Side-chain swaps in a minibinder against an alphaproteobacterial nuclease

An isoleucine lies at the heart of this site, on a strand near the start of the target, a nuclease from Alphaproteobacteria. Valines and other nonpolar residues surround it, with a proline-rich loop to one side and polar, charged groups at the rim. The binder is a helical minibinder of 70 residues. Every structure and binding outcome here is a computed prediction, and none comes from an experiment.

Target sequence: MARPSSPPAPIEVSGCHAIDGDTLRCGRVRIRLLGIDAAEQPGHCRHGRQCAPGDPRAQRAALQRFSSTKLTVTPIKTDRWGRLVAVVRTTSGENLSCLMLRAGASYVARWDDRDTILRSCRSAVREANHL

Starting binder sequence: QKFSKRPLTSKRAILTLYFFMNLYLSSQPNISKKTADKLMKKAKKEKKKYRKMTFDEGFEYFKKIVKKAQ

Predicted complex (target, then binder):
């Protein structure tokens, strides 16, 4: 049986701007970090759902700092809000979802396509679950 | 999703390719916004052709078109 296909080759981008702790804008595309949910102000999250805990301004600032260099983007899918859900890495290879988990973002298993974040960010996910 | 192994038959798969194309265009220093819009319009007119390709094939095909436009 053939091996599962490789993910598409990533592309390099620069000049991305953090919208919040889990979403970047790069050019005209919004990119949603795979498998995590950043903190939100009470009343600013989806109806019928608890806002993810933590400090939303600190998390956005952290994402902006992690995104100050060139990034590589591997697409996963488009969500229904017009965002590209992706794995995003720094040029040194660090997964931004891992970094944001360590910065206090929540892990969301049901959003983690094929356990990609769980496998790539094992220690960060474990630490996030103990918060 | 396994869109890289399968033809781009679903709406979500083709939309993902379009978003990735737009991201690629924004990373190209010699492509104006007007040229990027023209290239995306052309790609959308060829939707049936792209739907017969895998994600990787479609993206590589698009990059060749972008190179010729420069």
């Amino acid at each position: 049986m053939a091996r599962p296909s490789s993910p598409p080759a990533p592309i390099e981008v620069s000049g991305c701007h953090a919208i919040d702790g889990d979403t970047l804008r790069c050019g005209r595309v919004r990119i949603r970090l795979l498998g995590i949910d950043a903190a939100e102000q009470p009343g600013h999250c989806r109806h019928g759902r608890q806002c993810a805990p933590g400090d939303p301004r600190a998390q956005r600032a952290a994402l902006q700092r992690f995104s100050s260099t060139k990034l590589t983007v591997t697409p996963i899918k488009t969500d229904r809000w017009g965002r590209l859900v992706a794995v995003v890495r720094t040029t040194s290879g660090e997964n931004l979802s891992c970094l944001m988990l360590r910065a206090g973002a929540s892990y969301v298993a049901r959003w983690d396509d094929r356990d990609t974040i769980l496998r790539s960010c094992r220690s960060a996910v474990r630490e996030a679950n103990h918060l | 999703q396994k869109f890289s192994k399968r033809p781009l038959t679903s709406k979500r798969a083709i939309l993902t390719l379009y978003f990735f194309m737009n991201l690629y265009l924004s990373s190209q220093p010699n492509i104006s916004k007007k040229t990027a819009d023209k290239l995306m319009k052309k790609a959308k007119k060829e939707k049936k052709k792209y739907r017969k390709m895998t994600f990787d094939e479609g993206f590589e095909y698009f990059k060749k078109i972008v190179k010729k436009a420069q």

At the outset, the binder's first helix lays F20 and L23 against that isoleucine, target I11, while binder F19 rests on target T78, G82, R83 and L84. Binder T16 hydrogen-bonds to target T78. From the second helix, D37 forms a salt bridge with target R28, and from the third, F55 and F59 cover target P8, P75 and I11. Each candidate alters the best design so far and is compared with it.

1. The D56W variant of the binder is predicted to engage the target much less strongly than the starting design. Binder D56, on the third helix, only grazes target P8, and with tryptophan there the complex has no reliable pose. A large indole may be hard to fit beside the target's proline-rich loop. The aspartate stays.

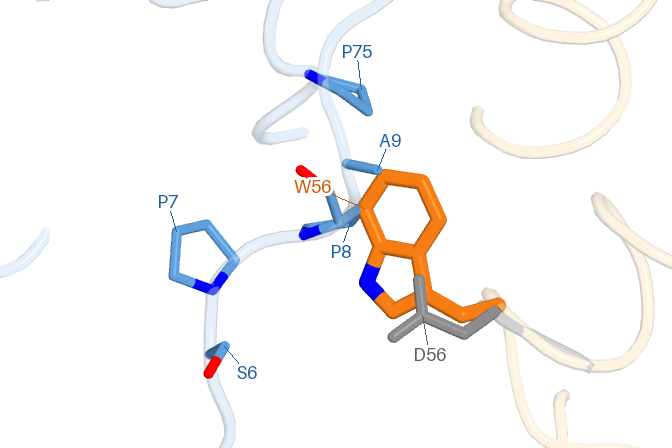
D56W overlaid on the earlier pose near target P7, P8 and A9, with the old side chain gray, the new one orange and target residues blue. In every panel, a dashed line is a polar contact in that particular model; some don't hold up in repeat predictions, and the text doesn't count them.

2. Let's talk about F3L. It is predicted to help binding. In the binder's opening loop, F3 lies against target P8 and I76, whereas leucine just brushes I76. Elsewhere, binder K33 comes to rest against target R28. Less contact at position 3 does not itself explain a gain, though a smaller nonpolar group may let the binder settle differently. F3L is carried forward.

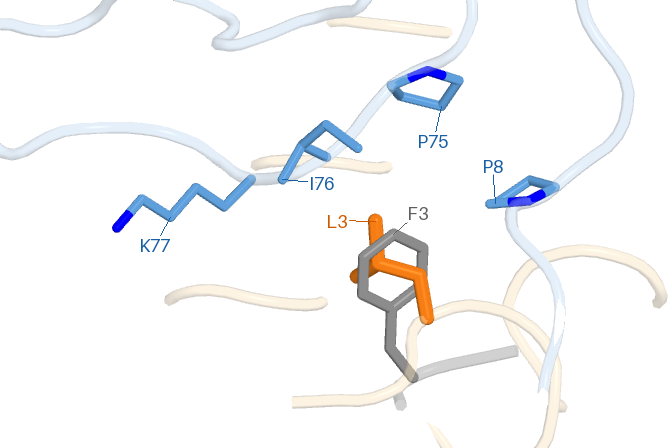
F3L beside target P8, P75, I76 and K77.

3. Once L15R is adopted, the binder is expected to hold the target far more loosely. Binder L15, on the first helix, has only glancing contact with target T78, and the arginine variant cannot be placed with confidence. So slight a contact explains little, but the leucine's nonpolar character may matter to the binder's own fold. The swap is dropped.

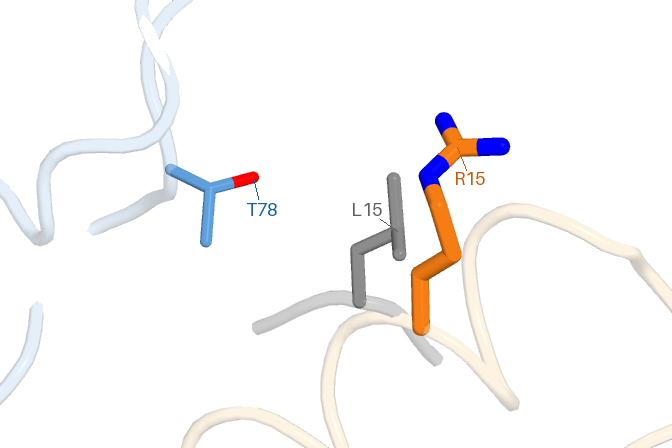
L15R next to target T78.

4. With R12H in place, modelled binding is much weaker than for the best design so far. Binder R12, on the first helix, skims target T78, D79 and R80, while the histidine variant finds no dependable pose. Histidine is shorter and mostly uncharged, so it may be a poor substitute for a flexible cation near the acidic D79. R12 is retained.

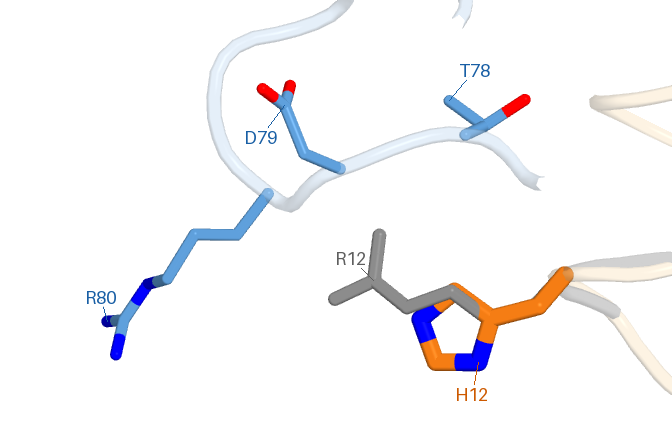
R12H overlaid on the earlier pose near target T78, D79 and R80.

5. The candidate carrying L23Y and S26R is predicted to engage the target far less strongly. Binder L23 nestles among target I11, V13, V29, I31 and V73, and S26 lightly meets target C26 and G27. After the swaps, the pose is uncertain. Tyrosine could crowd the nonpolar patch and arginine could be repelled by target R28, but their effects cannot be separated. Neither is kept.

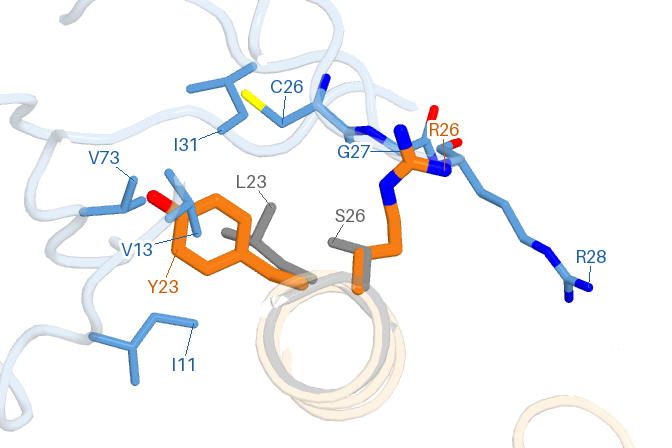
L23Y and S26R overlaid on the earlier pose near target I11, V13, C26, G27 and R28.

6. Let's talk about T16Q with S27R. Together they badly hurt predicted binding. Binder T16 leans on target K77 and hydrogen-bonds with T78, using both backbone and side chain, while binder S27 sits against target V13. No convincing pose remains. Glutamine may overreach the short spacing that threonine spans, although the arginine could equally be responsible. Both are discarded.

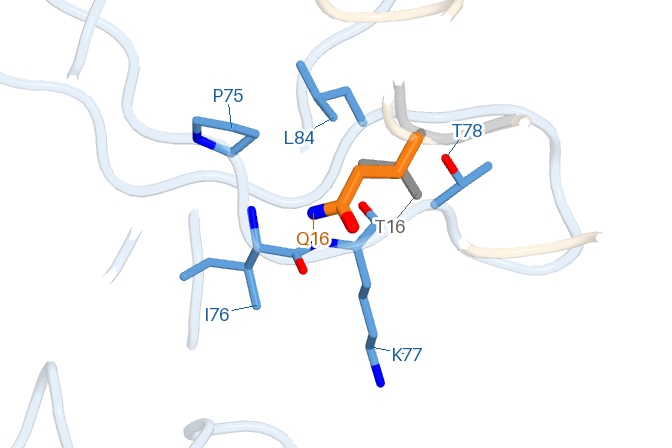
T16Q overlaid on the earlier pose near target I76, K77 and T78.

7. Once R12K is adopted, the binder is predicted to bind more tightly. Arginine lightly touches target T78, D79 and R80, but lysine reaches only T78, and binder Y24 eases away from target I11. These contacts do not account for the gain. Taken with the histidine result, it suggests that a flexible positive side chain suits position 12, perhaps best with a small tip near target R80. R12K joins F3L in the best design so far.

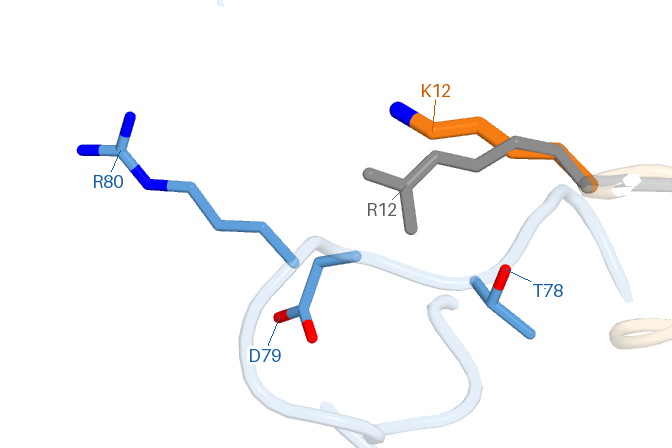
R12K beside target T78, D79 and R80.

8. With L3K in place, computed binding is far weaker. In the best design so far, binder L3 has settled against target P8, P75 and I76, and replacing it with lysine leaves no trustworthy pose. Proline rings and an isoleucine offer a charged amine nothing to pair with, which probably favors a nonpolar residue here. Leucine stays.

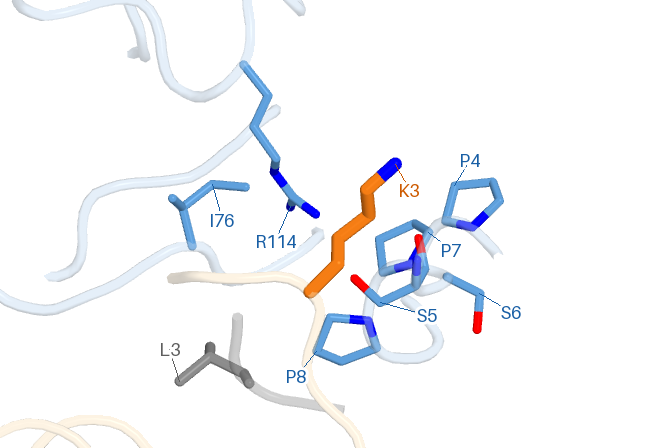
L3K overlaid on the earlier pose near target P7, P8, I76 and R114.

9. The L15Q variant is expected to engage the target much less strongly than the best design so far. Glutamine grazes target T78 just as leucine does, so the contacts leave the loss unexplained. Since arginine also fares poorly, position 15 seems to prefer a nonpolar side chain, possibly to support the binder's fold. L15 is kept.

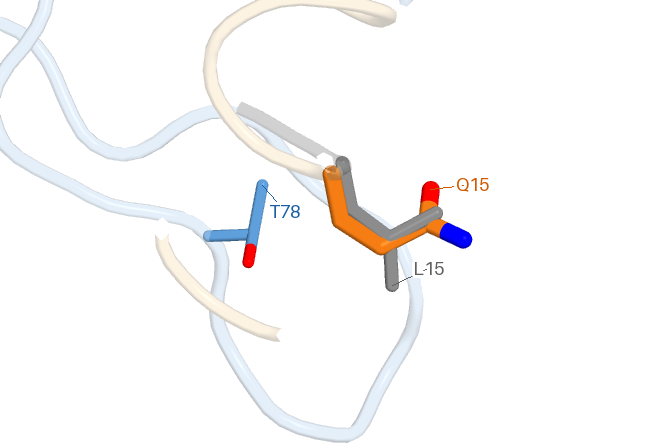
L15Q next to target T78.

10. Let's talk about D56E. It hurts predicted binding, though less severely than tryptophan did. Binder D56 now hydrogen-bonds to the backbone of target A9, whereas glutamate lacks that bond and merely brushes target S6 and P7. The charge is unchanged, so the extra methylene probably carries the carboxylate out of position. Both swaps at 56 point to a short acceptor, and D56 remains.

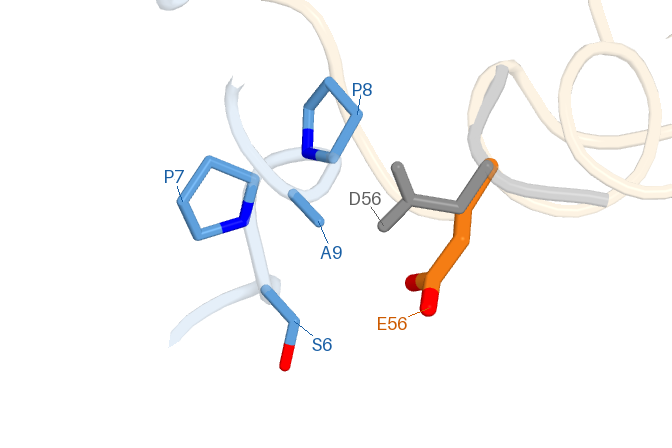
D56E beside target S6, P7, P8 and A9.

11. Once S4M is adopted, the modelled complex is held far more loosely. Binder S4, in the opening loop, hydrogen-bonds to the backbone of target S6 and lies against P8. Methionine has no hydroxyl and makes no lasting contact with the target. Binder Y24 returns to target I11, but this apparently cannot offset the loss of a small polar anchor. Serine is retained.

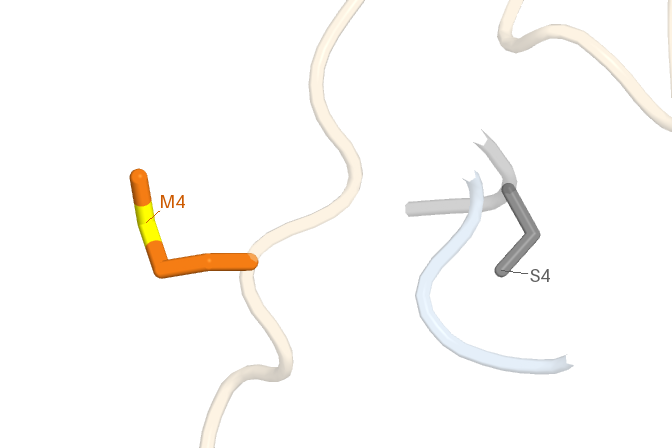
S4M, with the old binder overlaid on the new pose and no target residue near enough to be drawn.

12. With Y24D in place, predicted binding is much weaker. Binder Y24, on the first helix, is only in light contact with target I11, yet the aspartate variant has no well-defined pose. A carboxylate at the edge of a nonpolar patch may be costly to shield from water, or the ring may help hold the binder together. The swap is set aside.

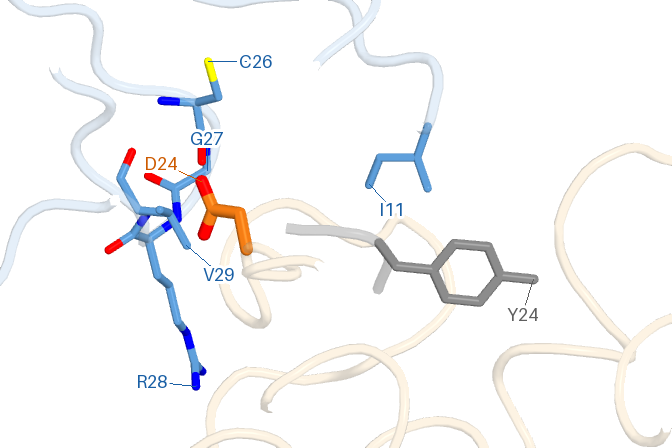
Y24D overlaid on the earlier pose near target I11, R28 and V29.

13. The variant combining F20Q and S26N is computed to engage the target far less strongly. Binder F20 covers target I11, V73 and P75, while S26 just reaches target C26 and G27. The altered binder cannot be reliably positioned. Trading a central aromatic ring for an amide is the likelier cause, but neither swap is tested alone. Neither goes forward.

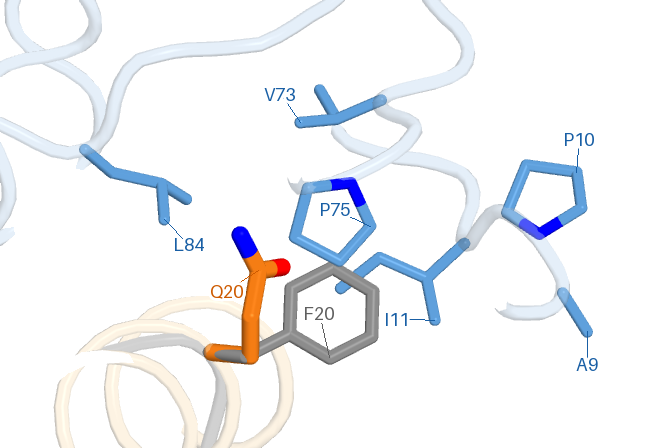
F20Q overlaid on the earlier pose near target I11, V73 and P75.

14. Let's talk about K33W. It greatly hurts predicted binding. Binder K33, on the second helix, lies close to target R28, an apparently unfavorable meeting of positive charges. Tryptophan removes that pairing, yet the pose becomes uncertain. The contacts do not say why, though a flexible, water-loving side chain may suit this rim better than a bulky ring. K33 stays.

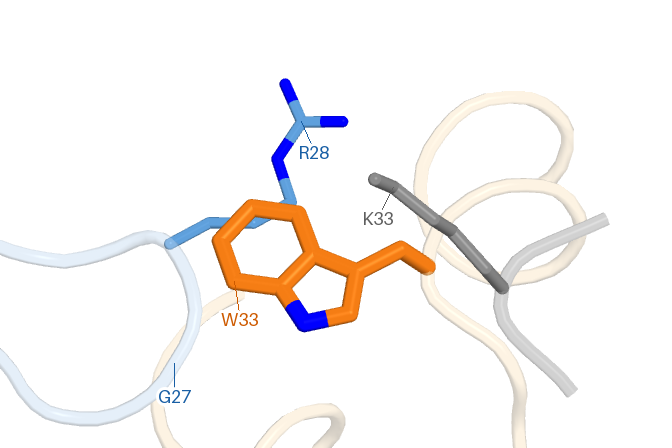
K33W beside target G27 and R28.

15. Once L3Y and F59L are adopted, the binder is expected to bind far more loosely. Binder L3 rests on target P8, P75 and I76, and F59, from the third helix, on target I11. With both changed, no credible pose emerges. Tyrosine restores bulk where leucine outperformed phenylalanine, and the smaller residue at 59 may leave I11 less covered. Either could be responsible, and both are dropped.

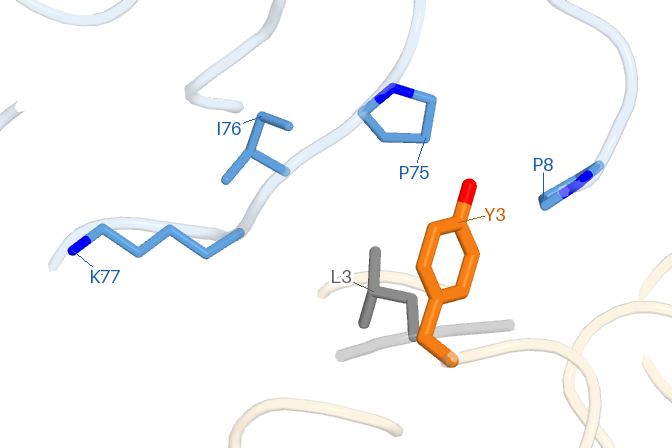
L3Y beside target P8, P75, I76 and K77.

16. With F19M and S27Q in place, predicted binding is stronger than for the best design so far. Binder F19 spreads over target T78, G82, R83 and L84, while methionine confines itself to R83 and L84. At binder position 27, glutamine keeps serine's contact with target V13 and adds a hydrogen bond to the backbone of target S14. The longer amide's reach and methionine's flexibility are both plausible benefits, and neither can be credited alone. Both swaps are carried forward.

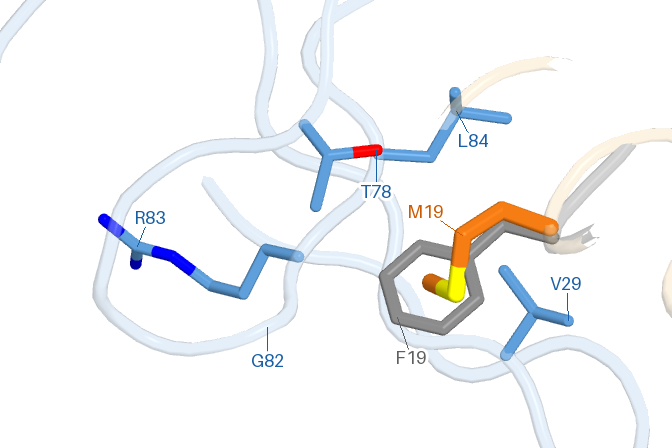
F19M beside target T78, G82, R83 and L84.

17. The candidate with K38E and A69V is predicted to engage the target about as strongly as the best design so far. Binder positions 38 and 69, on the second and third helices, have no persistent target contact before or after. That probably explains why a charge reversal and a little added bulk make so little difference together. The best design so far is unchanged.

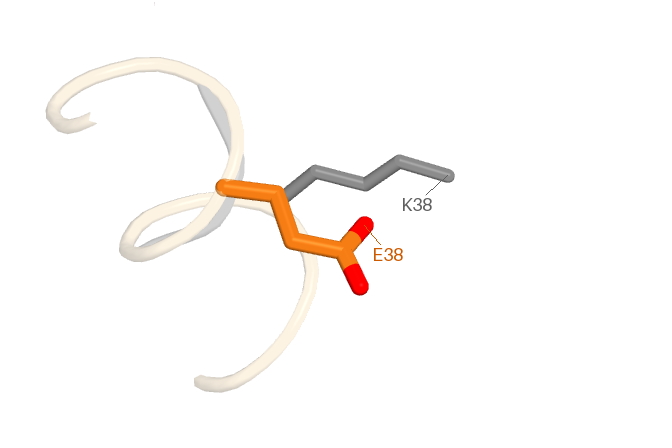
K38E, with no target residue near enough to be drawn.

18. Let's talk about L23F. It severely hurts predicted binding. Binder L23 fits among target I11, V13, V29, I31 and V73, but phenylalanine yields no secure pose. The side chain is still nonpolar, so shape is the probable reason: a broad, flat ring may not fit where a branched leucine does. The earlier candidate containing L23Y is consistent with this. L23 is retained.

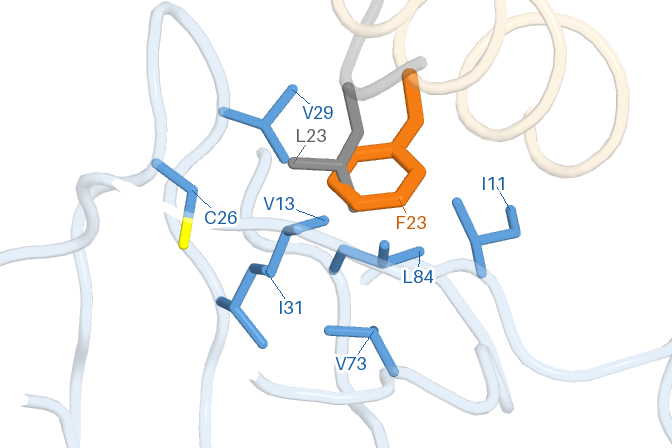
L23F among target I11, V13, V29, I31 and V73.

19. Once Q27F is adopted, the binder is predicted to hold the target much more loosely. Binder Q27 lies on target V13 and hydrogen-bonds to the S14 backbone, whereas phenylalanine makes no steady contact. The whole pose moves: binder K33 and D37 leave target R28, breaking the D37 salt bridge, and binder D56 loses its bond to target A9. A rigid ring with no hydrogen-bonding group seems unable to sit at this edge. Q27 stays.

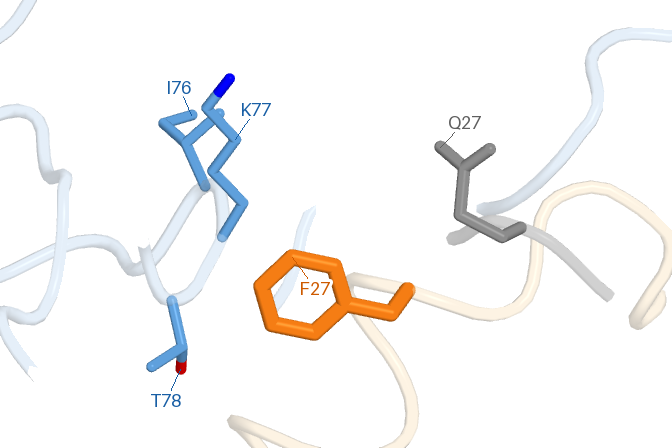
Q27F, with the old binder overlaid on the new pose and target I76, K77 and T78 drawn.

The best design overall is candidate 16, which carries F3L, R12K, F19M and S27Q. Its predicted binding is far better than that of the starting design, and its interface is modelled with confidence.

Final binder sequence: QKLSKRPLTSKKAILTLYMFMNLYLSQQPNISKKTADKLMKKAKKEKKKYRKMTFDEGFEYFKKIVKKAQ

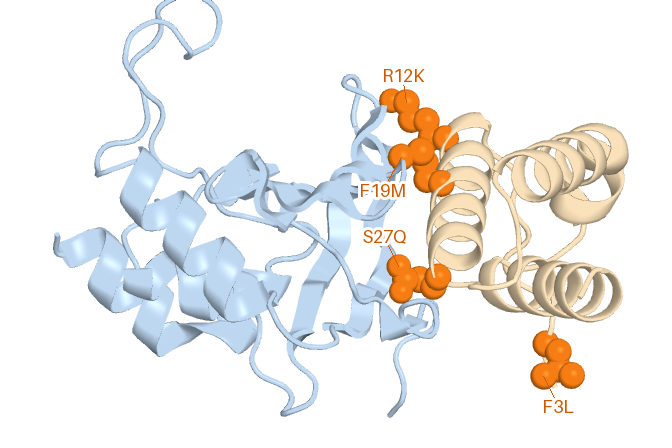
The whole final complex, with the target pale blue, the binder pale orange and side chains that differ from the start as orange spheres.

The predictions favor a closely fitted nonpolar center on this target. Binder L23 sits among target I11, V13, V29, I31 and V73, where leucine is preferred to an aromatic ring. Binder F20, F55 and F59 cover the neighboring surface around target I11, P8 and P75, and M19 lies on R83 and L84, although none of these is tested singly.

Around that center, the favored design places polar groups of suitable length: binder T16 at target T78, Q27 at the S14 backbone, D56 at the A9 backbone and D37 opposite R28. The predictions also favor leucine at binder positions 3 and 15, serine at 4, lysine at 12 and 33, and tyrosine at 24, even though several of these touch the target only lightly.

The swaps to avoid, by the same predictions, are aromatic rings at binder positions 23, 27, 33 and 56, a longer acid at 56, histidine at 12, methionine at 4, polar replacements for L15, and charges at 3 or 24.